# Tuning a minibinder against a DUF2147 protein

The target is a DUF2147 domain-containing protein from Flavobacteriaceae.

Target sequence: MKQLLLTFLCLITLISCAQNNDEIVGTWTVKNQYYEAEYEVVEYKGKFFGKIHYYNDGKNEYKGNNEKKDYFLTDVEKKGKKYINGKMYLPGGSYYEVIFTLKNKDKLEALMTVEGQPYKETWKRKKKK

Starting binder: SFYFNPQFVSILKKIEENGSKPERPRRILRRALREVEKGLRRADDPAERRILEDTRDLVRRLLA

Folding the sequences together gives this model.
């Protein structure tokens, strides 16, 4: 009786923890005339964060070390179909604000405002083959 | 903290390709230089250092 109850409680907890991820969560790619990159977006405490897994601009290549790197994108908040208040960091520790719009399950638009000017970039979901 | 930002680097390259316009680029470029110089003082990954050094050189050219 006591062992069955503990097993059942563990099962309920595991089921609760295995909830669906938000659609922004996952691996996203960028490929344009300037660079190719791969980002991972994760959820932590109700907000979303991004890491750089890969970058290549034809001259330099970066392959991420996830163990040692802070997030370059932090504190994104979901509001309906938009993801607002994101902080996209610069190398010195300041940031620009970014807003994401999930255009469909595989297309994410990143809007970064730099000195009052909007700069858009499309991130495409990386699919398993 | 991060050592580089790919989307911001692409904005700088776009500024280079379109030519400098005085009213827009200088504030962006001065901030970029401060950020890259701070990043270079902390960067320990060789690839990130090279990216930051290239970015610094680009910004210096555009400010000259």
């Amino acid at each position: 009786m006591k062992q069955l109850l503990l097993t059942f409680l563990c099962l309920i907890t595991l089921i609760s923890c295995a909830q669906n991820n938000d659609e922004i969560v996952g691996t996203w790619t960028v490929k344009n005339q300037y660079y190719e990159a791969e980002y991972e977006v994760v959820e932590y405490k109700g907000k979303f964060f991004g890491k750089i897994h890969y970058y290549n601009d034809g001259k330099n290549e970066y392959k991420g070390n996830n163990e040692k790197k802070d997030y370059f994108l932090t504190d994104v908040e979901k509001k309906g179909k938009k993801y607002i208040n994101g902080k996209m960091y610069l190398p010195g520790g300041s940031y620009y604000e970014v807003i994401f719009t999930l255009k469909n399950k595989d297309k994410l638009e990143a809007l970064m405002t730099v000195e009052g000017q909007p700069y858009k970039e499309t991130w495409k979901r990386k699919k398993k083959k | 903290s991060f050592y580089f930002n790919p989307q911001f680097v692409s904005i700088l390259k776009k500024i280079e390709e379109n030519g400098s316009k005085p009213e827009r680029p200088r504030r962006i470029l001065r901030r970029a230089l401060r950020e890259v110089e701070k990043g270079l003082r902390r960067a320990d990954d060789p690839a990130e250092r090279r990216i930051l050094e290239d970015t610094r050189d680009l910004v210096r050219r555009l400010l000259a």

All structures and binding effects here come from computation, not measurement.

## Helix 2 and the flanking loops

Trial 1 gives the binder aspartate in place of Asn5, phenylalanine for Pro6, methionine for Glu35 and asparagine for Lys38. Asn5 hydrogen-bonds to the backbone of target Tyr89, and Glu35 to the target's Gly92–Ser94 turn. Does predicted affinity rise or fall?

Result: It falls sharply, so the starting design remains the baseline. Asp5 and Met35 still touch target Leu90 but lose those hydrogen bonds, a likely cost.

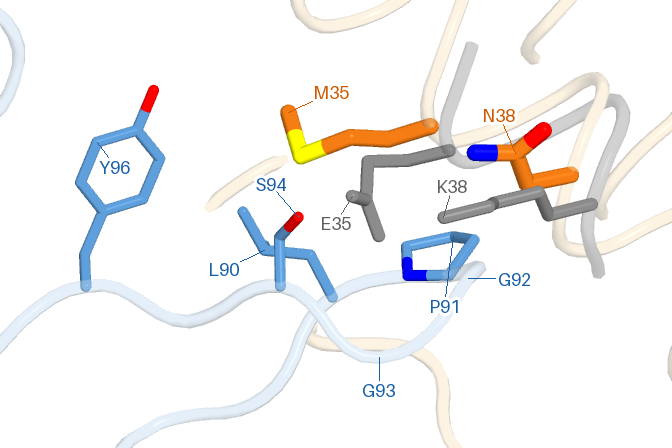
Methionine at 35 and asparagine at 38 near target Leu90–Ser94, with old side chains gray, new ones orange and target residues blue. In every panel, a dashed line is a polar contact in that particular model; the discussion ignores those that don't recur across predictions.

Trial 2 puts alanine in place of Glu35 and Leu52, tyrosine for Asp44 and serine for Asp54. Leu52 touches target Pro91, while the aspartates pair with target Lys69 and Lys59. Would this bind less well than the baseline?

Result: Yes, less well, by prediction. Both salt bridges, the Leu52 contact and the Glu35 hydrogen bonds disappear; any could contribute.

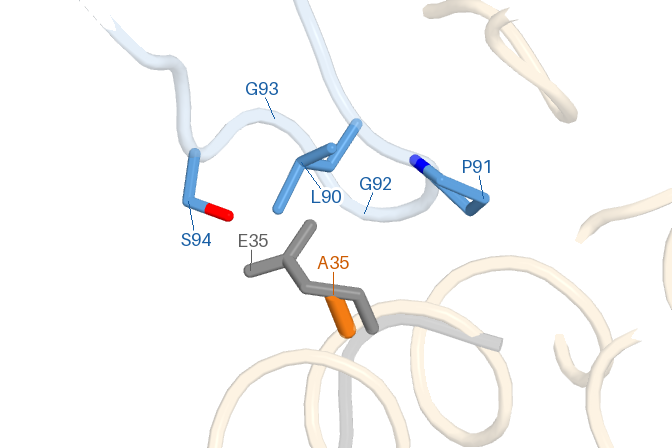
Alanine in place of Glu35, near target Leu90–Ser94.

Trial 3 puts isoleucine in place of Tyr3, which rests against target Lys69. Is there any binding penalty?

Result: None is predicted, and no bonus either. Isoleucine keeps the contact, suggesting the ring is dispensable here.

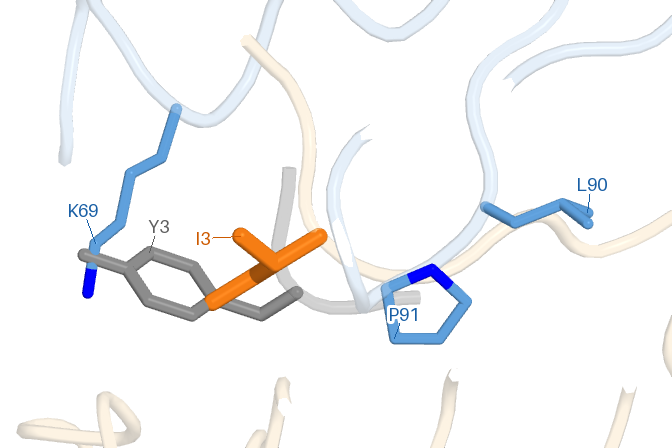
Isoleucine in place of Tyr3, near target Lys69.

Trial 4 puts glutamine in place of Asn5 and Glu17, lysine for Arg31 and tyrosine for Glu35. Glu17 hydrogen-bonds to target Tyr34, and Arg31 to target Ser94 and Tyr95. Is predicted binding better?

Result: No, it is far worse. Both glutamines preserve hydrogen bonding, but Lys31 retains only target Glu115, and Tyr35 touches the turn without bonding. Helix 2 probably accounts for the loss.

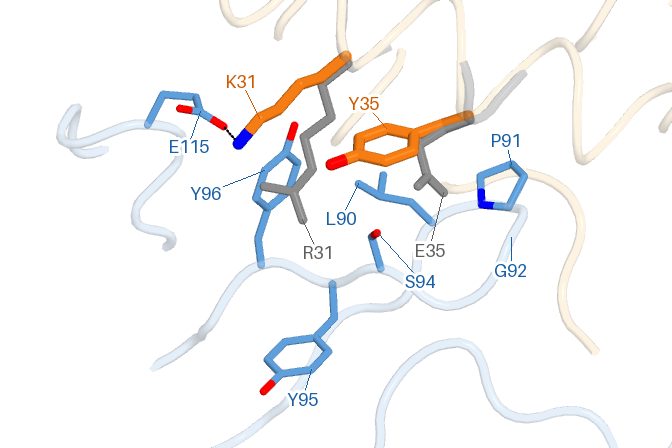
Tyrosine at 35 and lysine at 31, near target Ser94 and Glu115.

## Helix 3 and the N-terminal loop

Trial 5 puts methionine in place of Lys14, valine for Arg24, tyrosine for Ala47 and threonine for Ile51. Ala47 meets target Tyr62, and Ile51 target Tyr55 and Asn60. What happens to predicted affinity?

Result: It drops steeply. Tyr47 and Thr51 only graze their partners, suggesting that helix 3 fits poorly, although Met14 gains target Tyr119.

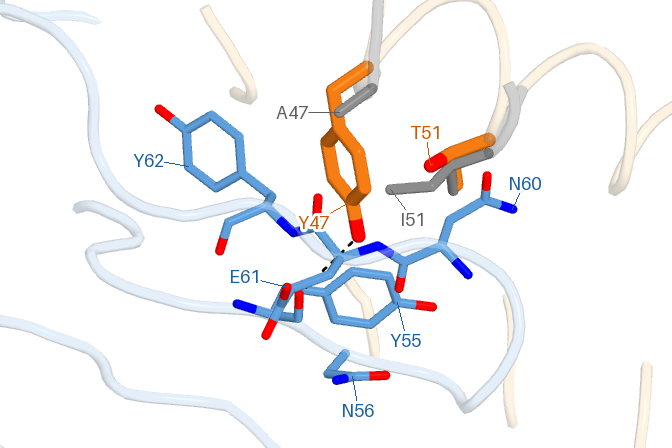
Tyrosine at 47 and threonine at 51, near target Tyr55, Asn60 and Tyr62.

Trial 6 puts valine in place of Phe4, which lies against target Ile52, Tyr55 and Tyr62. Might poorer binding be expected?

Result: No, predicted binding is similar. Valine merely brushes target Ile52, so the ring's packing appears to add little.

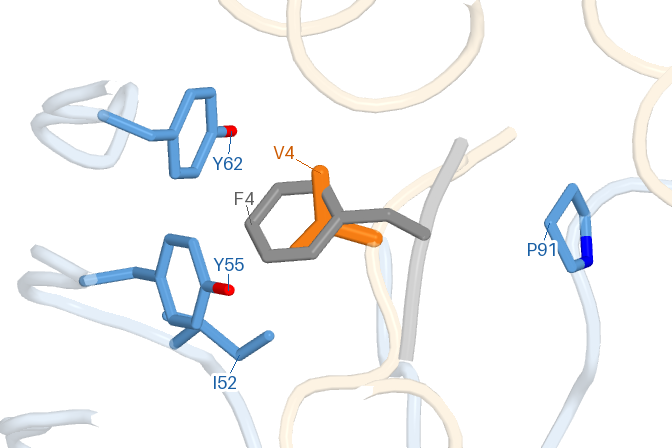
Valine in place of Phe4, near target Ile52, Tyr55 and Tyr62.

Trial 7 puts asparagine in place of Ser1, leucine for Phe4 and Asn5, and tryptophan for Ala47. Ser1 hydrogen-bonds to target Asp70. Does the variant gain or lose affinity?

Result: It is predicted to lose a great deal. Trp47 reaches target Glu61 and Tyr62, but positions 1 and 5 give up their hydrogen bonds, possibly loosening the loop.

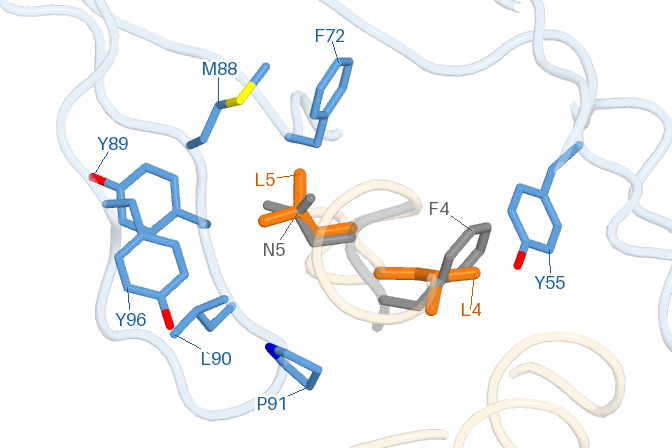
Leucines at 4 and 5, near target Phe72, Met88 and Tyr89.

Trial 8 puts glycine in place of Phe4, aspartate for Glu17, alanine for the turn-binding Glu35 and serine for Asp54. Would this bind less well?

Result: Yes, far less well in the prediction. Alanine's side chain cannot hydrogen-bond to the turn, Ser54 loses target Lys59, and glycine may leave the binder's loop too flexible.

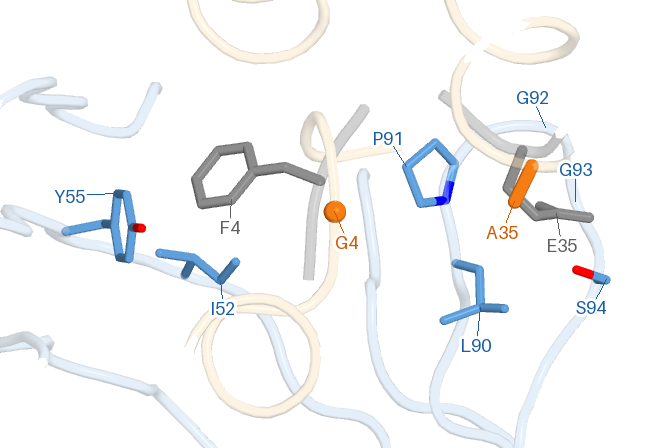
Alanine at 35 and glycine at 4, near target Ile52 and Leu90–Ser94.

Trial 9 puts leucine in place of Phe2, glutamate for Val9, arginine for Glu48 and threonine for Ile51. Phe2 touches target Tyr89, and Glu48 pairs with target Lys69. Is there any binding penalty?

Result: Yes, a predicted penalty. Leu2 keeps its partner and Arg48 pairs with target Asp70 instead. The smaller, more polar Thr51 loses target Tyr55, a plausible contributor.

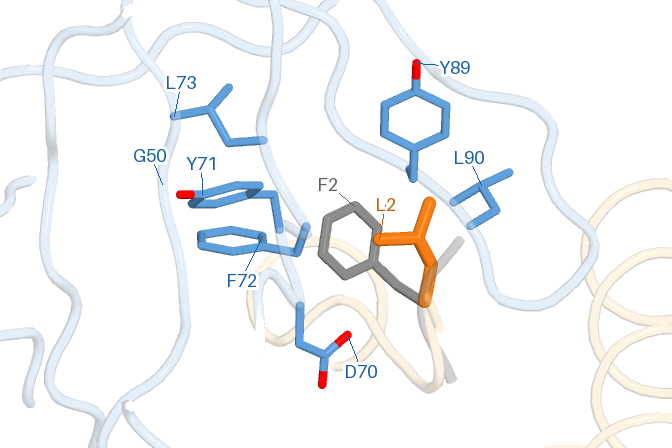
Leucine in place of Phe2, near target Tyr71 and Tyr89.

## Helix 1 and the contacts around target Pro91

Trial 10 puts methionine in place of Ile15, which has no lasting target contact. Is predicted binding better?

Result: Better, yes, and this becomes the baseline. Met15 also stays off the target. Binder Lys38 gains a hydrogen bond to target Gly92, but the contacts do not clearly explain the improvement.

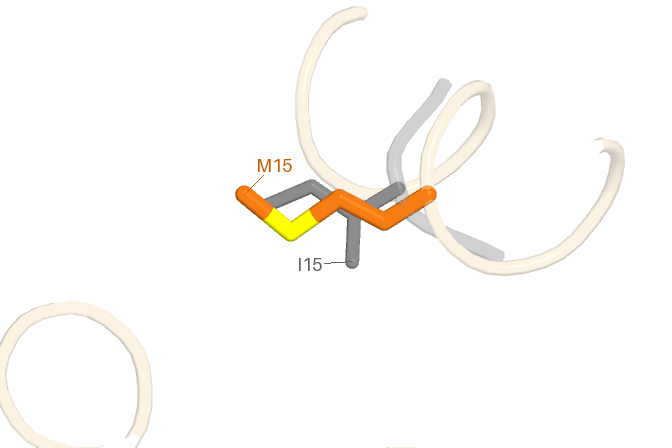
Methionine in place of Ile15, with no target residue close enough to draw.

Trial 11 puts phenylalanine in place of Gln7, which touches target Met112 and Glu121 and hydrogen-bonds to the backbone of target Tyr119. What does this do to predicted affinity?

Result: It leaves it about unchanged, and the baseline stands. The ring reaches further, including target Met88 and Ala110, perhaps just offsetting the lost hydrogen bond.

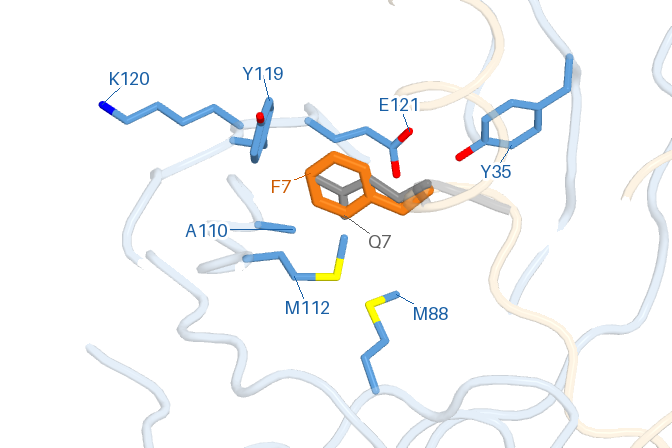
Phenylalanine in place of Gln7, near target Met88, Met112 and Tyr119.

Trial 12 puts aspartate in place of Asn5, alanine for Arg27, serine for Arg42 and methionine for Leu52. Arg27 pairs with target Glu115, and Arg42 hydrogen-bonds to the backbone of target Pro91. Might this bind more poorly?

Result: Yes, poorer binding is expected. Ala27 and Ser42 lose those contacts, probably being too short, and Asp5 shifts from target Leu90 to Met88.

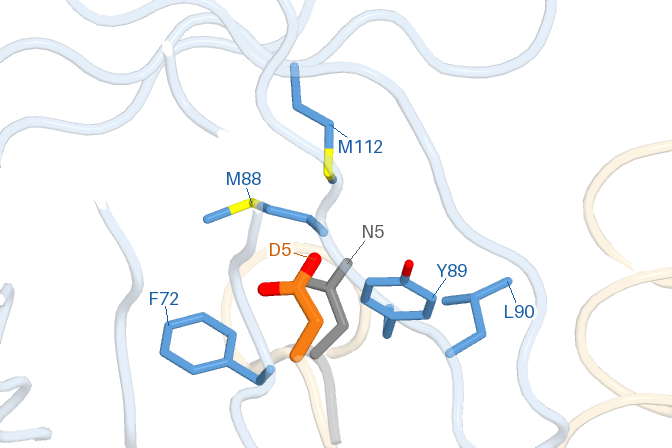
Aspartate in place of Asn5, near target Met88–Leu90.

Trial 13 puts methionine in place of Gln7, alanine for Lys14, histidine for Arg42 and phenylalanine for Leu52. Lys14 leans on target Tyr34. Is affinity gained or lost?

Result: A loss is predicted. Met7, Ala14 and Phe52 all still meet the target, whereas His42 does not, making it a plausible cause.

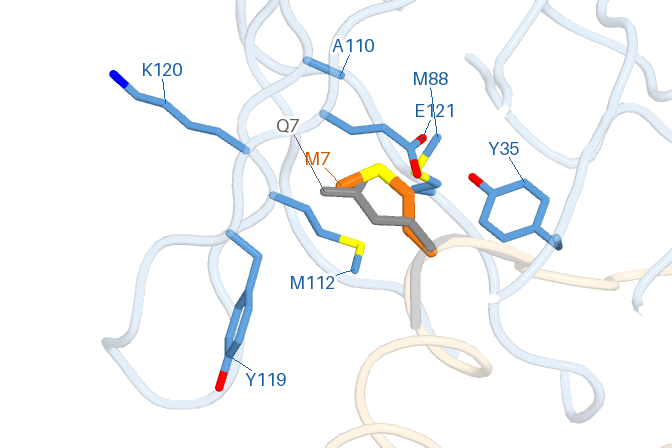
Methionine in place of Gln7, near target Met88, Met112 and Tyr119.

Trial 14 puts methionine in place of Gln7, arginine for Lys13 and Lys14, and leucine for Ile51. Both lysines touch target Tyr34, and Lys13 pairs with target Asp57. Would this bind less well?

Result: No, it is predicted to bind better, and all these edits enter the baseline. Arg13 keeps the salt bridge, Leu51 adds target Tyr62, and Met7 lies along target Tyr119–Glu121. Broader packing may help, though no single edit can be credited.

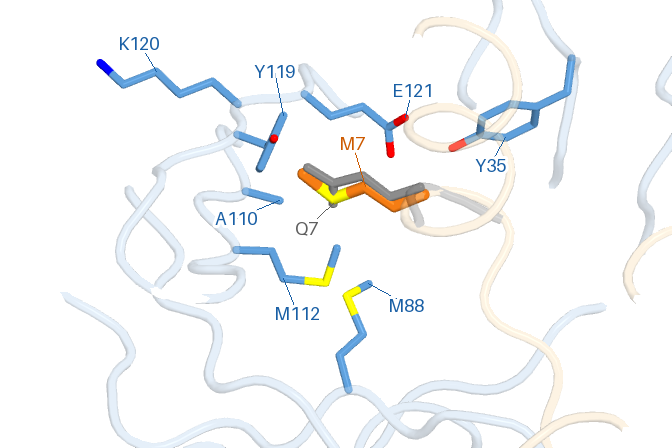
Methionine in place of Gln7, near target Met112 and Tyr119–Glu121.

## The binder's loops and neighboring helices

Trial 15 puts valine in place of Tyr3 and Phe4, tryptophan for Ile28 and leucine for Gly39. Tyr3 now touches target Tyr71, Tyr89, Pro91 and Gly93, while Ile28 meets target Val114 and Glu115. Is there any binding penalty?

Result: Yes, a large predicted one. Trp28 hydrogen-bonds to target Tyr96, but both valines scarcely reach the target. Removing both rings may cost more than removing either did earlier, or the added bulk may shift helix 2.

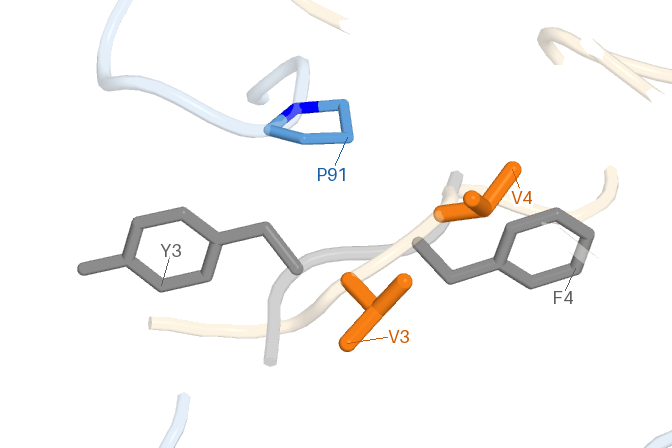
Valines at 3 and 4 near target Pro91, with the old binder overlaid on the new pose.

Trial 16 puts leucine in place of Phe8, proline for Glu23, lysine for Arg50 and glutamate for Thr55. Phe8 touches target Leu90, Tyr96 and Met112, and Arg50 target Asn60; the others lack stable contacts. Is predicted binding better?

Result: Yes, and this becomes the baseline. Leu8 keeps target Leu90 and Tyr96, Pro23 meets target Glu115 and Gln117, and Lys50 hydrogen-bonds to target Lys59 and Asn60. These gains, perhaps with a stiffer loop, may outweigh the lost salt bridge of binder Arg13.

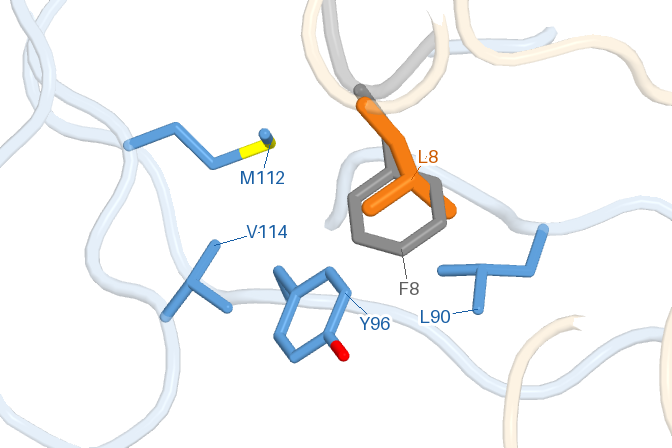
Leucine in place of Phe8, near target Leu90, Tyr96 and Met112.

Trial 17 puts leucine in place of Ser1 and Pro22, arginine for Asn5 and aspartate for Glu55. Asn5 now hydrogen-bonds to the backbone of target Met88 and Tyr89; the others only skim the target. What happens to predicted affinity?

Result: It falls greatly. Arg5 turns to target Tyr55 and Asp57, and neighboring contacts rearrange, suggesting that asparagine helps position the loop.

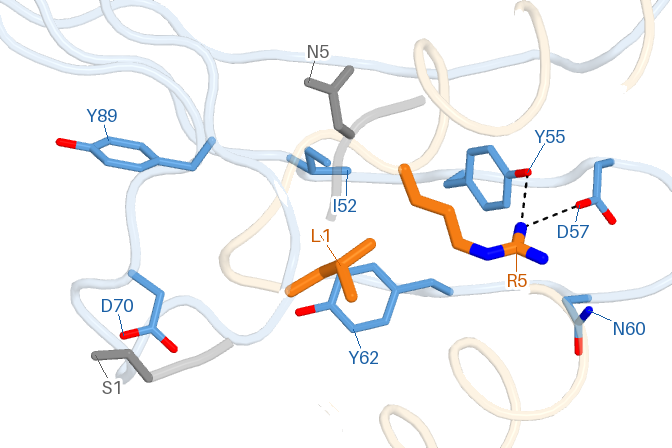
Arginine at 5 and leucine at 1, near target Tyr55, Asp57 and Tyr62.

Trial 18 puts histidine in place of Phe4, tyrosine for Arg13, glutamate for Pro23 and isoleucine for Lys38. Their target partners include Ile52, Tyr34, Glu115 and Gly92, respectively. Might this bind more poorly?

Result: Yes, weaker binding is expected. His4, Tyr13 and Ile38 keep those partners, but Glu23 loses contact, possibly repelled by target Glu115.

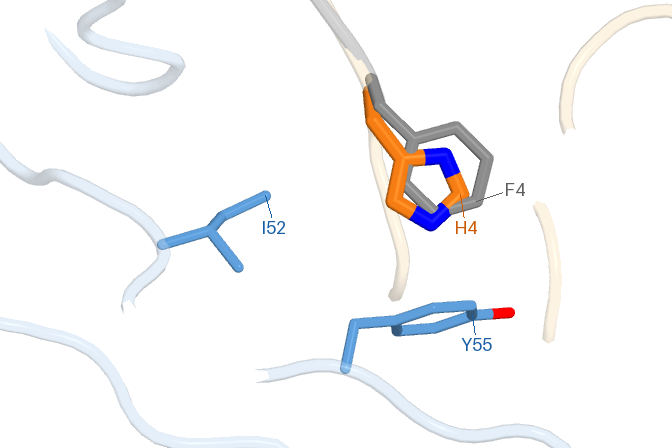
Histidine in place of Phe4, near target Ile52 and Tyr55.

Trial 19 puts tyrosine in place of Phe2 and Phe4, leucine for Glu35 and methionine for Lys50. Phe2 now touches target Tyr62, while Glu35 and Lys50 supply hydrogen bonds. Is affinity gained or lost?

Result: A large loss is predicted. The binder cannot be placed reliably, so its contacts are unknown; replacing hydrogen-bonding side chains with nonpolar ones is a possible cause.

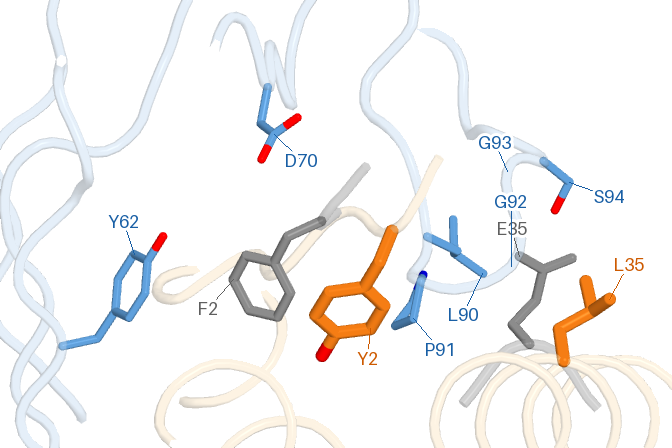
Leucine at 35 and tyrosine at 2, overlaid on the earlier pose near target Tyr62 and Leu90–Ser94.

## The whole interface

The best design comes from trial 16 and also carries the edits of trials 10 and 14. It is predicted to bind far better than the start, with a confidently modelled interface.

Final binder: SFYFNPMLVSILRRMEENGSKPPRPRRILRRALREVEKGLRRADDPAERKLLEDERDLVRRLLA

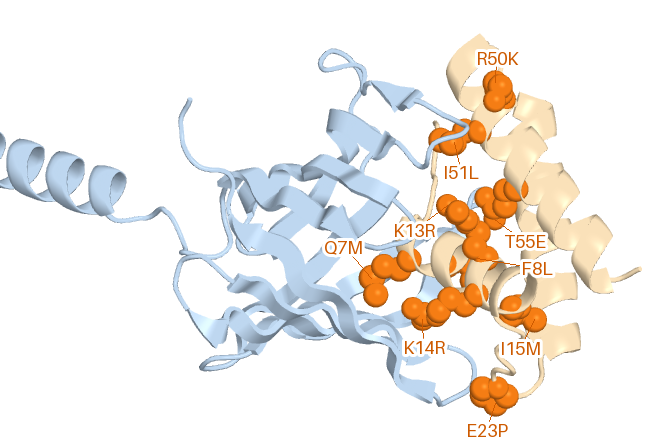
The final complex, with the target pale blue, the binder pale orange and changed side chains as orange spheres.

The predictions favor a binder that hydrogen-bonds to the target's backbone from Met88 to Tyr95, using Asn5, Arg31, Glu35 and Arg42. Every variant replacing one of these fares worse, although none is changed alone.

Around them, the predictions favor nonpolar packing by binder Pro6, Leu8 and Leu51, and positive charge near target Glu115. Binder Pro23, Lys50 and the arginines at 13 and 14 have support only as parts of groups; Met15, away from the target, is the only isolated gain. Binder positions 3, 4 and 7 each tolerate a single hydrophobic replacement.

The predictions argue against stripping the backbone hydrogen bonds and, more tentatively, against threonine at binder position 51, glutamate at 23 or removing the rings at 3 and 4 together.